Nanobody mutations against a LysR substrate binding domain

The target was a LysR substrate binding domain from Eubacteriales.

Target sequence: MLGEDSLALGFVCGDYEGAVNKVLVKQDKAYIVSKYTIDIDKLLQMQRIDYKSNYKSIEILNKCRNERYKENQHKGMFSGYIDFAWKLIDKGLGYTTCFLADEFKNKYNLELYSLLDSRGKNITRNTWFIYSKTKKFNKIEEEFIKFIQDKMISI

Starting nanobody sequence: QVQLQESGGGLVQAGGSLRLSCAASGSILSFYFTGWYRQAPGKQRELVAAIYSGGDTDYANSVKGRFTISRDNAANTVYLQMNSLKPEDTAVYYCNVKPGVIRVGSSGYWGQGTQVTVSS

The predicted pose of the binder on its target:
């Protein structure tokens, strides 16, 4: 349980309950990524490549997978970091599910498949900058908050 | 991999009813968005009715209370019941589905369209 008065400012992934102001700093969309065109109906028969990720991303992607395919997931081949997973996928060794930013550059020209929710909208992972509505911030903290706000508006 | 077959169009007098069907093949129970669109000559294609995987529906204002969209998941079929038809409902009606996993850049799968003509 997060105490809203104990968290002064920070970056959080997903929803945060508390008396905070929130600035969206990053929105990433979920995709299936593969070397070749894939038959989505047969995805469970393909080699999945897993990689090191934060727990929130793992939670979202596992939920999406379980809802769509309704069977216990076996582990994929663990590649370590996502950069190595990209190389394995580019070699045609499997597929992965990941979050990608809008500015993502598809340097291997991989096939991308959007994951959509029940309303036809992209599944997303949001990162928020939050800061207390009640705490009085010092000058450095105020300048940092303003910098984040100005940076996100210009983008 | 998904093919859509529309049926149920035709000629009907104003005040009459038609029921459109859109049967899907290839893909199974993965549709998160299904919509009926229509396009009258010289006009842009417009959304008429949509049904989402959770059962929620949306309708264009011009058809609310007259049209009902419904889905039979076991048959992979979506229906559009059109009652109290008006001449301005005359159009080609298209079925569109978006599965929950869709290739980037795709607008989903479209049927060939079925003509609905409402005479006065």
């Amino acid at each position: 349980m997060l105490g809203e008065d104990s968290l002064a400012l920070g970056f959080v992934c997903g929803d945060y309950e508390g008396a905070v102001n929130k600035v969206l700093v990053k929105q990433d969309k979920a995709y299936i990524v593969s070397k070749y065109t894939i038959d989505i109906d047969k995805l469970l028969q393909m080699q999945r490549i897993d990689y090191k990720s934060n727990y929130k991303s793992i939670e979202i992607l596992n939920k999406c997978r379980n809802e769509r395919y309704k069977e216990n997931q076996h582990k994929g081949m663990f590649s370590g970091y996502i950069d190595f997973a990209w190389k394995l996928i580019d070699k045609g060794l499997g597929y992965t599910t990941c979050f990608l930013a809008d500015e993502f550059k598809n340097k291997y020209n991989l096939e991308l498949y959007s994951l959509l929710d029940s309303r036809g909208k992209n599944i997303t992972r949001n990162t928020w900058f939050i800061y207390s509505k009640t705490k009085k911030f010092n000058k450095i903290e105020e300048e940092f908050i303003k910098f984040i706000q100005d940076k996100m508006i210009s983008i | 991999q998904v093919q859509l077959q529309e049926s149920g169009g035709g000629l009907v007098q104003a005040g009459g009813s038609l029921r459109l069907s859109c049967a899907a093949s290839g893909s199974i129970l993965s549709f998160y968005f299904t919509g009926w669109y229509r396009q009258a000559p010289g006009k842009q294609r417009e959304l008429v009715a949509a049904i989402y995987s959770g059962g929620d529906t949306d309708y264009a204002n011009s058809v609310k209370g007259r049209f009902t969209i419904s889905r039979d998941n076991a048959a992979n079929t979506v229906y559009l019941q059109m009652n109290s038809l008006k001449p301005e409902d005359t159009a080609v009606y298209y079925c569109n589905v978006k599965p929950g996993v869709i290739r980037v850049g795709s607008s989903g799968y479209w049927g060939q369209g079925t003509q609905v003509t409402v005479s006065s």

All structures and mutation effects described here came from computation, and none was measured experimentally.

1. S27->R and I28->L in CDR1, with P99->S in CDR3, left predicted affinity about the same. Binder positions 27 and 28 had only grazed target D41, and position 99 target L116. R27 and S99 stayed marginal, and L28 made no consistent contact. The starting design remained the parent sequence.

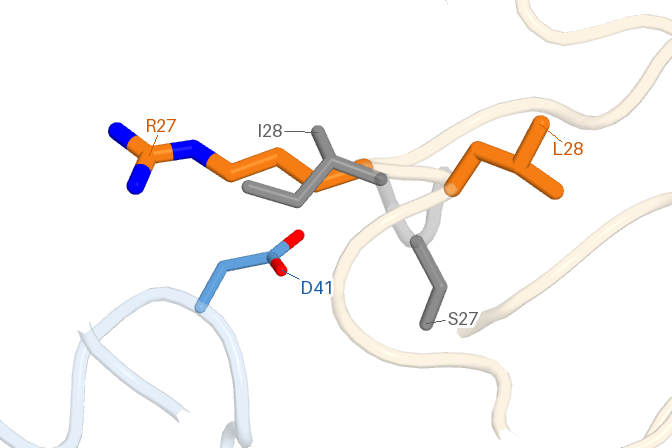
S27->R and I28->L beside target D41, with old side chains gray, new ones orange and target residues blue. Each close-up shows one of several predicted models, with close polar atoms joined by dashes; some don't hold up in repeat predictions, and the text doesn't count them.

2. G100->Y, I102->Y and R103->Y in CDR3 were predicted to destabilize the complex severely and were dropped. Binder G100 and I102 had formed backbone hydrogen bonds with target L116 and S114, and R103 a salt bridge with target E111. The variant could not be placed reliably. Three bulky rings may have disrupted this strand-like pairing, although their individual effects were not separated.

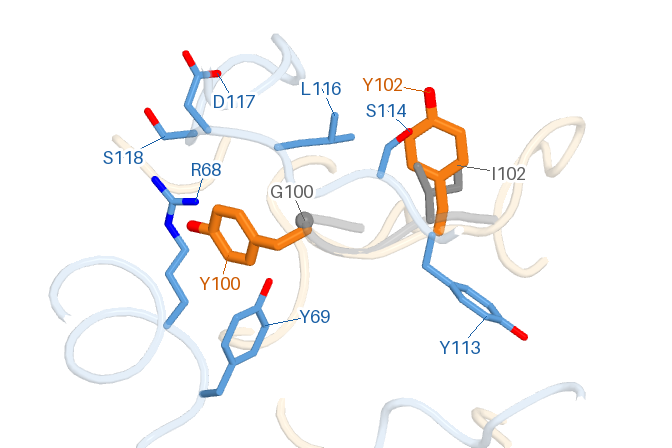
G100->Y and I102->Y with target R68, Y69, Y113, S114 and L116.

3. Y32->I in CDR1, with G100->S and I102->L in CDR3, gave higher predicted affinity. Binder position 32 traded contact with target D117 for L116, a plausible match for an aliphatic side chain, and still touched S118. Binder S100 added a hydrogen bond and packing against target R68, while L102 reproduced the isoleucine's contacts. No single mutation could be credited, and all three entered the parent sequence.

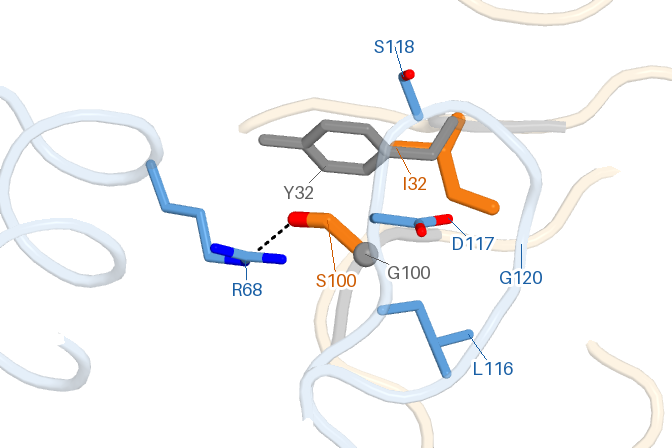
Y32->I and G100->S with target R68, L116, D117 and S118.

4. With S27->N in CDR1 and Y52->R in CDR2, the modelled interaction got weaker. Binder N27 touched target D41 without the hydrogen bond that serine made in this parent. Binder R52 still lay against target R119, but the salt bridge from binder D56 to R119 disappeared, perhaps because a second positive charge disturbed it. Neither mutation was kept.

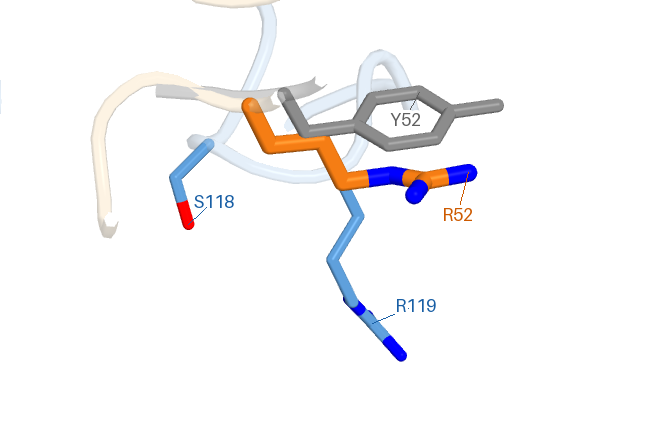
Y52->R with target S118 and R119.

5. I28->V and I32->L in CDR1, with V101->Q in CDR3, were far inferior by the score and were discarded. No dependable binding arrangement emerged. Binder V101 had nestled among target I32, I40, Y113 and L115, a largely hydrophobic patch probably ill suited to a polar amide. The two conservative CDR1 mutations also affected contacting residues and may have contributed.

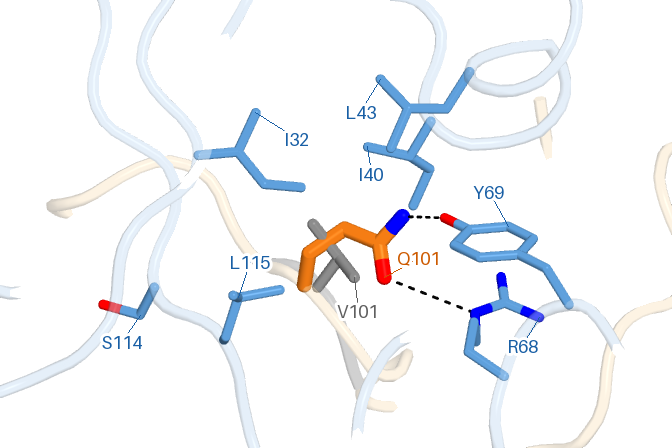
V101->Q with target I32, I40, L43 and L115.

6. L29->W in CDR1 and V104->Y in CDR3 were expected to hurt and were not retained. Binder position 29 shifted its packing from target Y69 to I40. Binder Y104 preserved the valine's contacts with target Y31 and L112, including the backbone hydrogen bond. Either large ring may have fitted less well, but the contacts did not settle the cause.

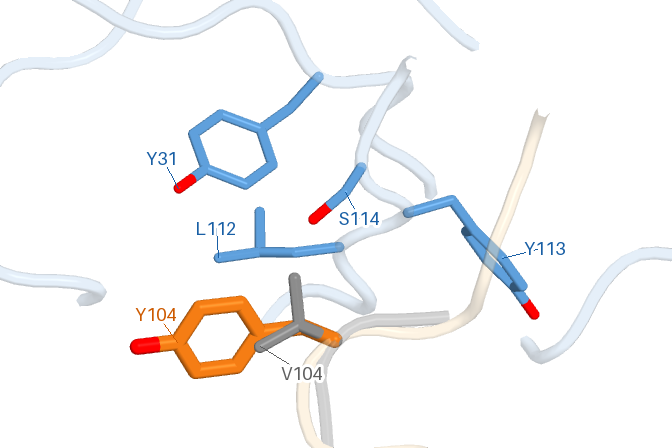
V104->Y with target Y31, L112, Y113 and S114.

7. L29->F alone was predicted to stabilize the complex. Leucine at this CDR1 position had reached only target Y69, whereas phenylalanine lay against I40, R68 and Y69. The broader packing apparently outweighed a lost contact between binder I32 and target S118. F29 joined the parent sequence.

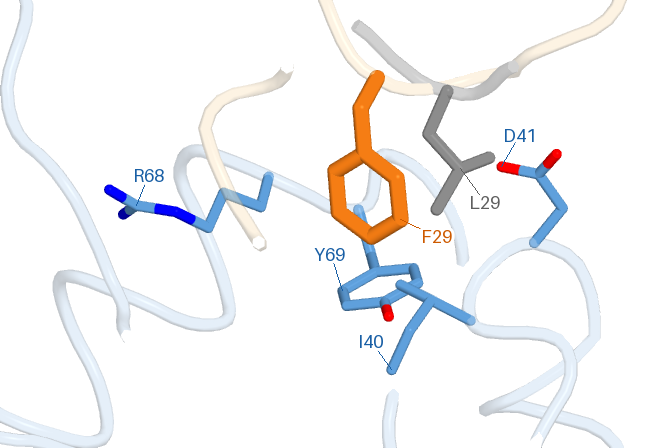
L29->F with target I40, D41, R68 and Y69.

8. P99->K in CDR3 was essentially neutral by the score. Proline had only brushed target L116, while lysine packed against target I40 and formed a salt bridge with D41. The cost of desolvating and ordering a flexible charged side chain may have cancelled that gain. The parent sequence kept P99.

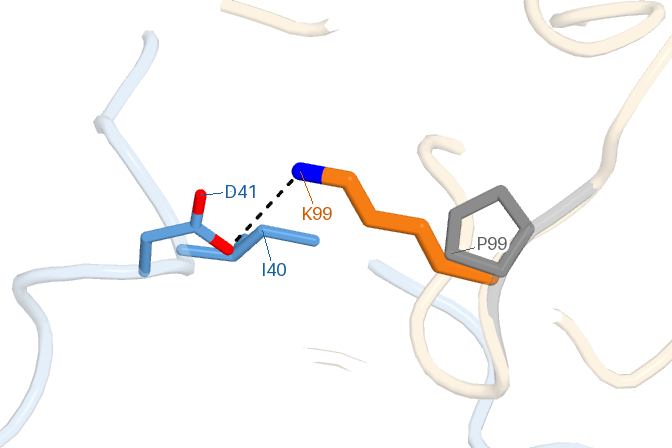
P99->K with target I40 and D41.

9. I28->E in CDR1, with S100->N and L102->I in CDR3, lowered predicted affinity and was not adopted. Binder I28 had packed against target D41 and Y69 and hydrogen-bonded to D41 through its backbone. Glutamate barely reached D41, suggesting repulsion between the acids. Binder N100 gained a hydrogen bond to target R68, I102 kept the leucine's contacts, and binder D58 gained a salt bridge with target R119, yet the combination still fell short.

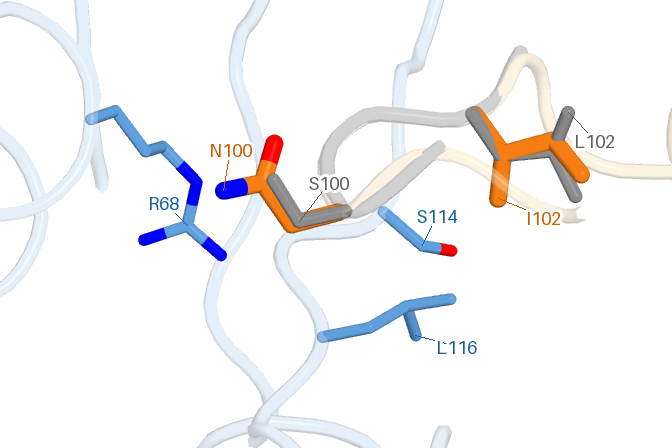
S100->N and L102->I with target R68, S114 and L116.

10. S27->D in CDR1 and S53->R in CDR2 made the modelled interaction much weaker. The binder serines had hydrogen-bonded to target D41 and the backbone of target S118, respectively, and both bonds vanished. D41 may have repelled the aspartate, while arginine was probably too long to replace serine's close contact. The parent sequence was unchanged.

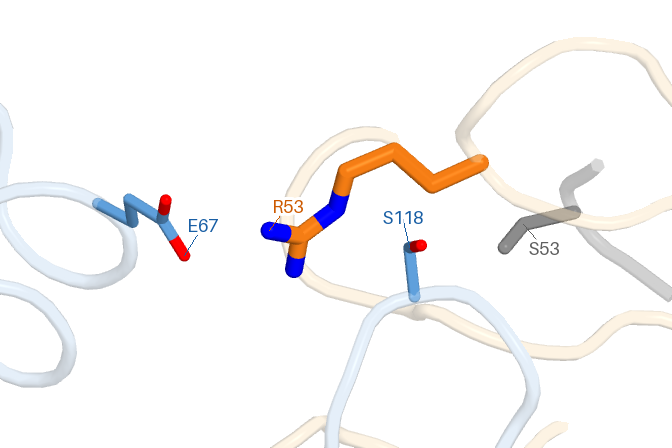
S53->R with target E67 and S118.

11. F29->L and F31->L in CDR1 were superior by the score, and both entered the parent sequence. The restored binder L29 now reached target I40, R68 and Y69, as phenylalanine had, and binder I32 regained target S118. This design differed from that of trial 3 only by F31->L, which tied the net gain to that mutation. Neither residue at binder position 31 touched the target consistently, so the effect was presumably indirect, perhaps through loop shape.

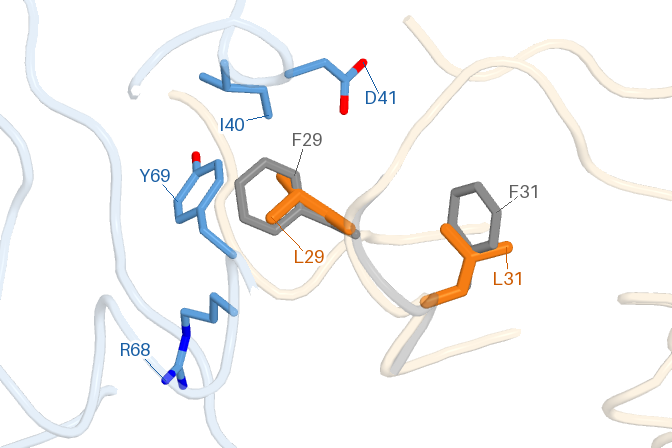
F29->L and F31->L with target I40, D41, R68 and Y69.

12. I28->F, G54->S and V104->P, one in each CDR, were predicted to destabilize the complex greatly and were rejected. All three original residues had made hydrogen bonds through their backbones, to target D41, S118 and L112, respectively. The variant had no reliable placement, leaving the cause uncertain. Proline lacks an amide hydrogen and could have broken the strand pairing, while the other two mutations could have crowded their loops.

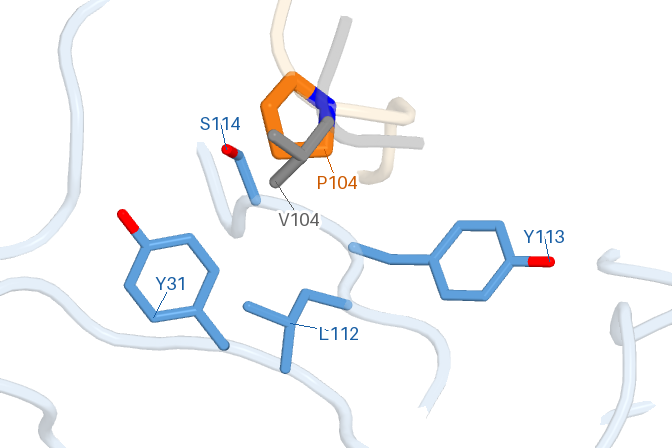
V104->P with target Y31, L112, Y113 and S114.

13. R103->F in CDR3 gave far lower predicted affinity and was not kept. The arginine had formed a salt bridge with target E111 while lying against Y113. Phenylalanine could offer packing but no charge, and the complex could no longer be modelled with confidence. This suggested that the charge pair mattered, consistent with trial 2.

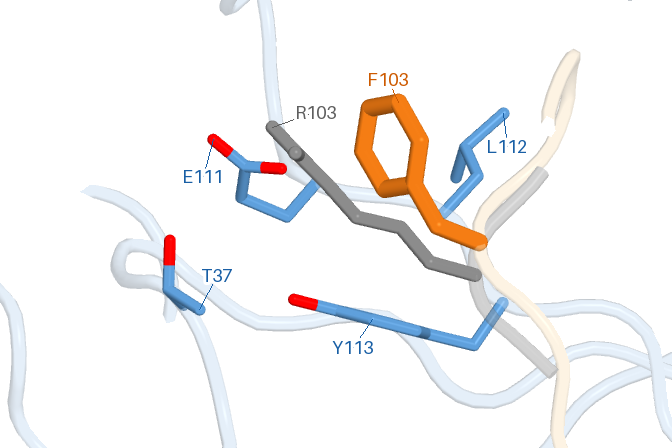
R103->F with target T37, E111, L112 and Y113.

14. S100->A in CDR3 was expected to hurt considerably, so serine stayed. Alanine retained the packing against target R68 and the backbone bond to L116. However, binder I28 lost its packing against target D41 and Y69, and binder L29 lost target R68. The hydroxyl may have helped organize this region, although its hydrogen bond to R68 from trial 3 was not evident in this parent.

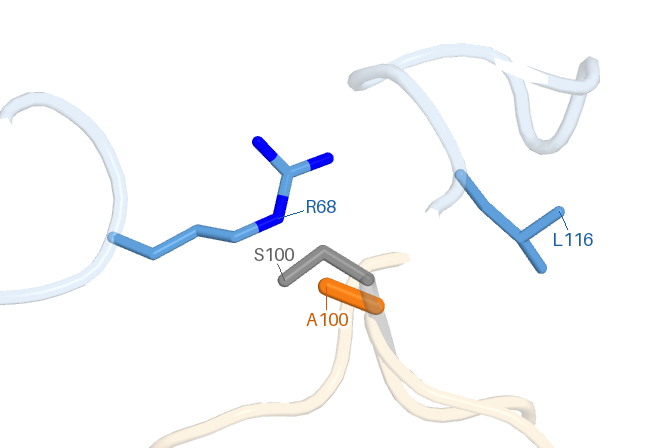
S100->A with target R68 and L116.

15. V104->A in CDR3 weakened the modelled interaction sharply and was set aside. Alanine still touched target Y31 and L112 and kept the backbone bond. Elsewhere, binder I28 lost target Y69, binder Y52 lost target G120, and binder G54 lost its backbone bond to target S118. The smaller side chain may have anchored CDR3 less firmly and let the nanobody shift.

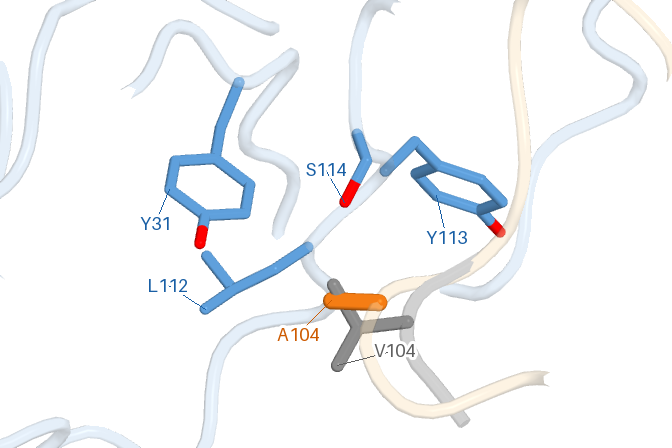
V104->A with target Y31, L112, Y113 and S114.

The best design came from trial 11 and carried F31->L, Y32->I, G100->S and I102->L. It was far superior to the start by the score, and its interface was predicted with confidence.

Final nanobody sequence: QVQLQESGGGLVQAGGSLRLSCAASGSILSLIFTGWYRQAPGKQRELVAAIYSGGDTDYANSVKGRFTISRDNAANTVYLQMNSLKPEDTAVYYCNVKPSVLRVGSSGYWGQGTQVTVSS

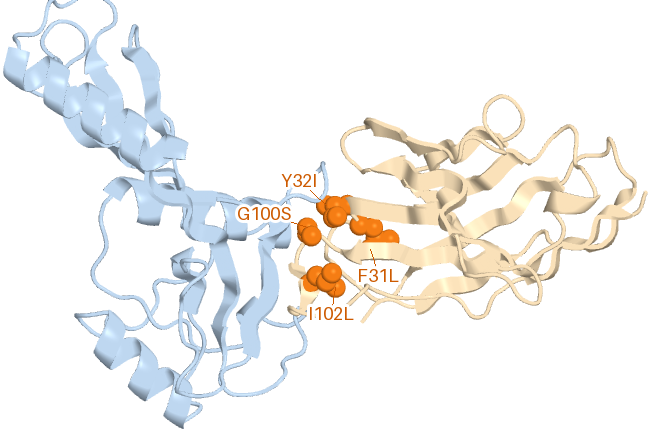
The final complex, with the target pale blue, the binder pale orange and side chains that differ from the start as orange spheres.

Overall, the predictions favored a CDR3 that paired like a strand with the target, using the backbone of binder positions 100, 102 and 104 to bond with target L116, S114 and L112. Single mutations supported serine over alanine at 100, arginine over phenylalanine at 103 opposite target E111, and valine over alanine at 104 against target Y31. Hydrophobic V101 and aliphatic residues at binder positions 32 and 102 also appeared suitable, although that evidence came from combined mutations.

In CDR1, the predictions favored S27 and the I28 backbone bonding to target D41, a hydrophobic residue at 29 against target I40, R68 and Y69, and leucine at the noncontacting position 31. In CDR2, the favored design kept small S53 and G54 near target S118, with aromatic Y52 and acidic D56 engaging target R119. The predictions disfavored combinations that put acids near target D41, arginine at binder 52 or 53, or glutamine, proline or aromatic rings in the paired CDR3 segment. An added salt bridge did not by itself ensure higher predicted affinity.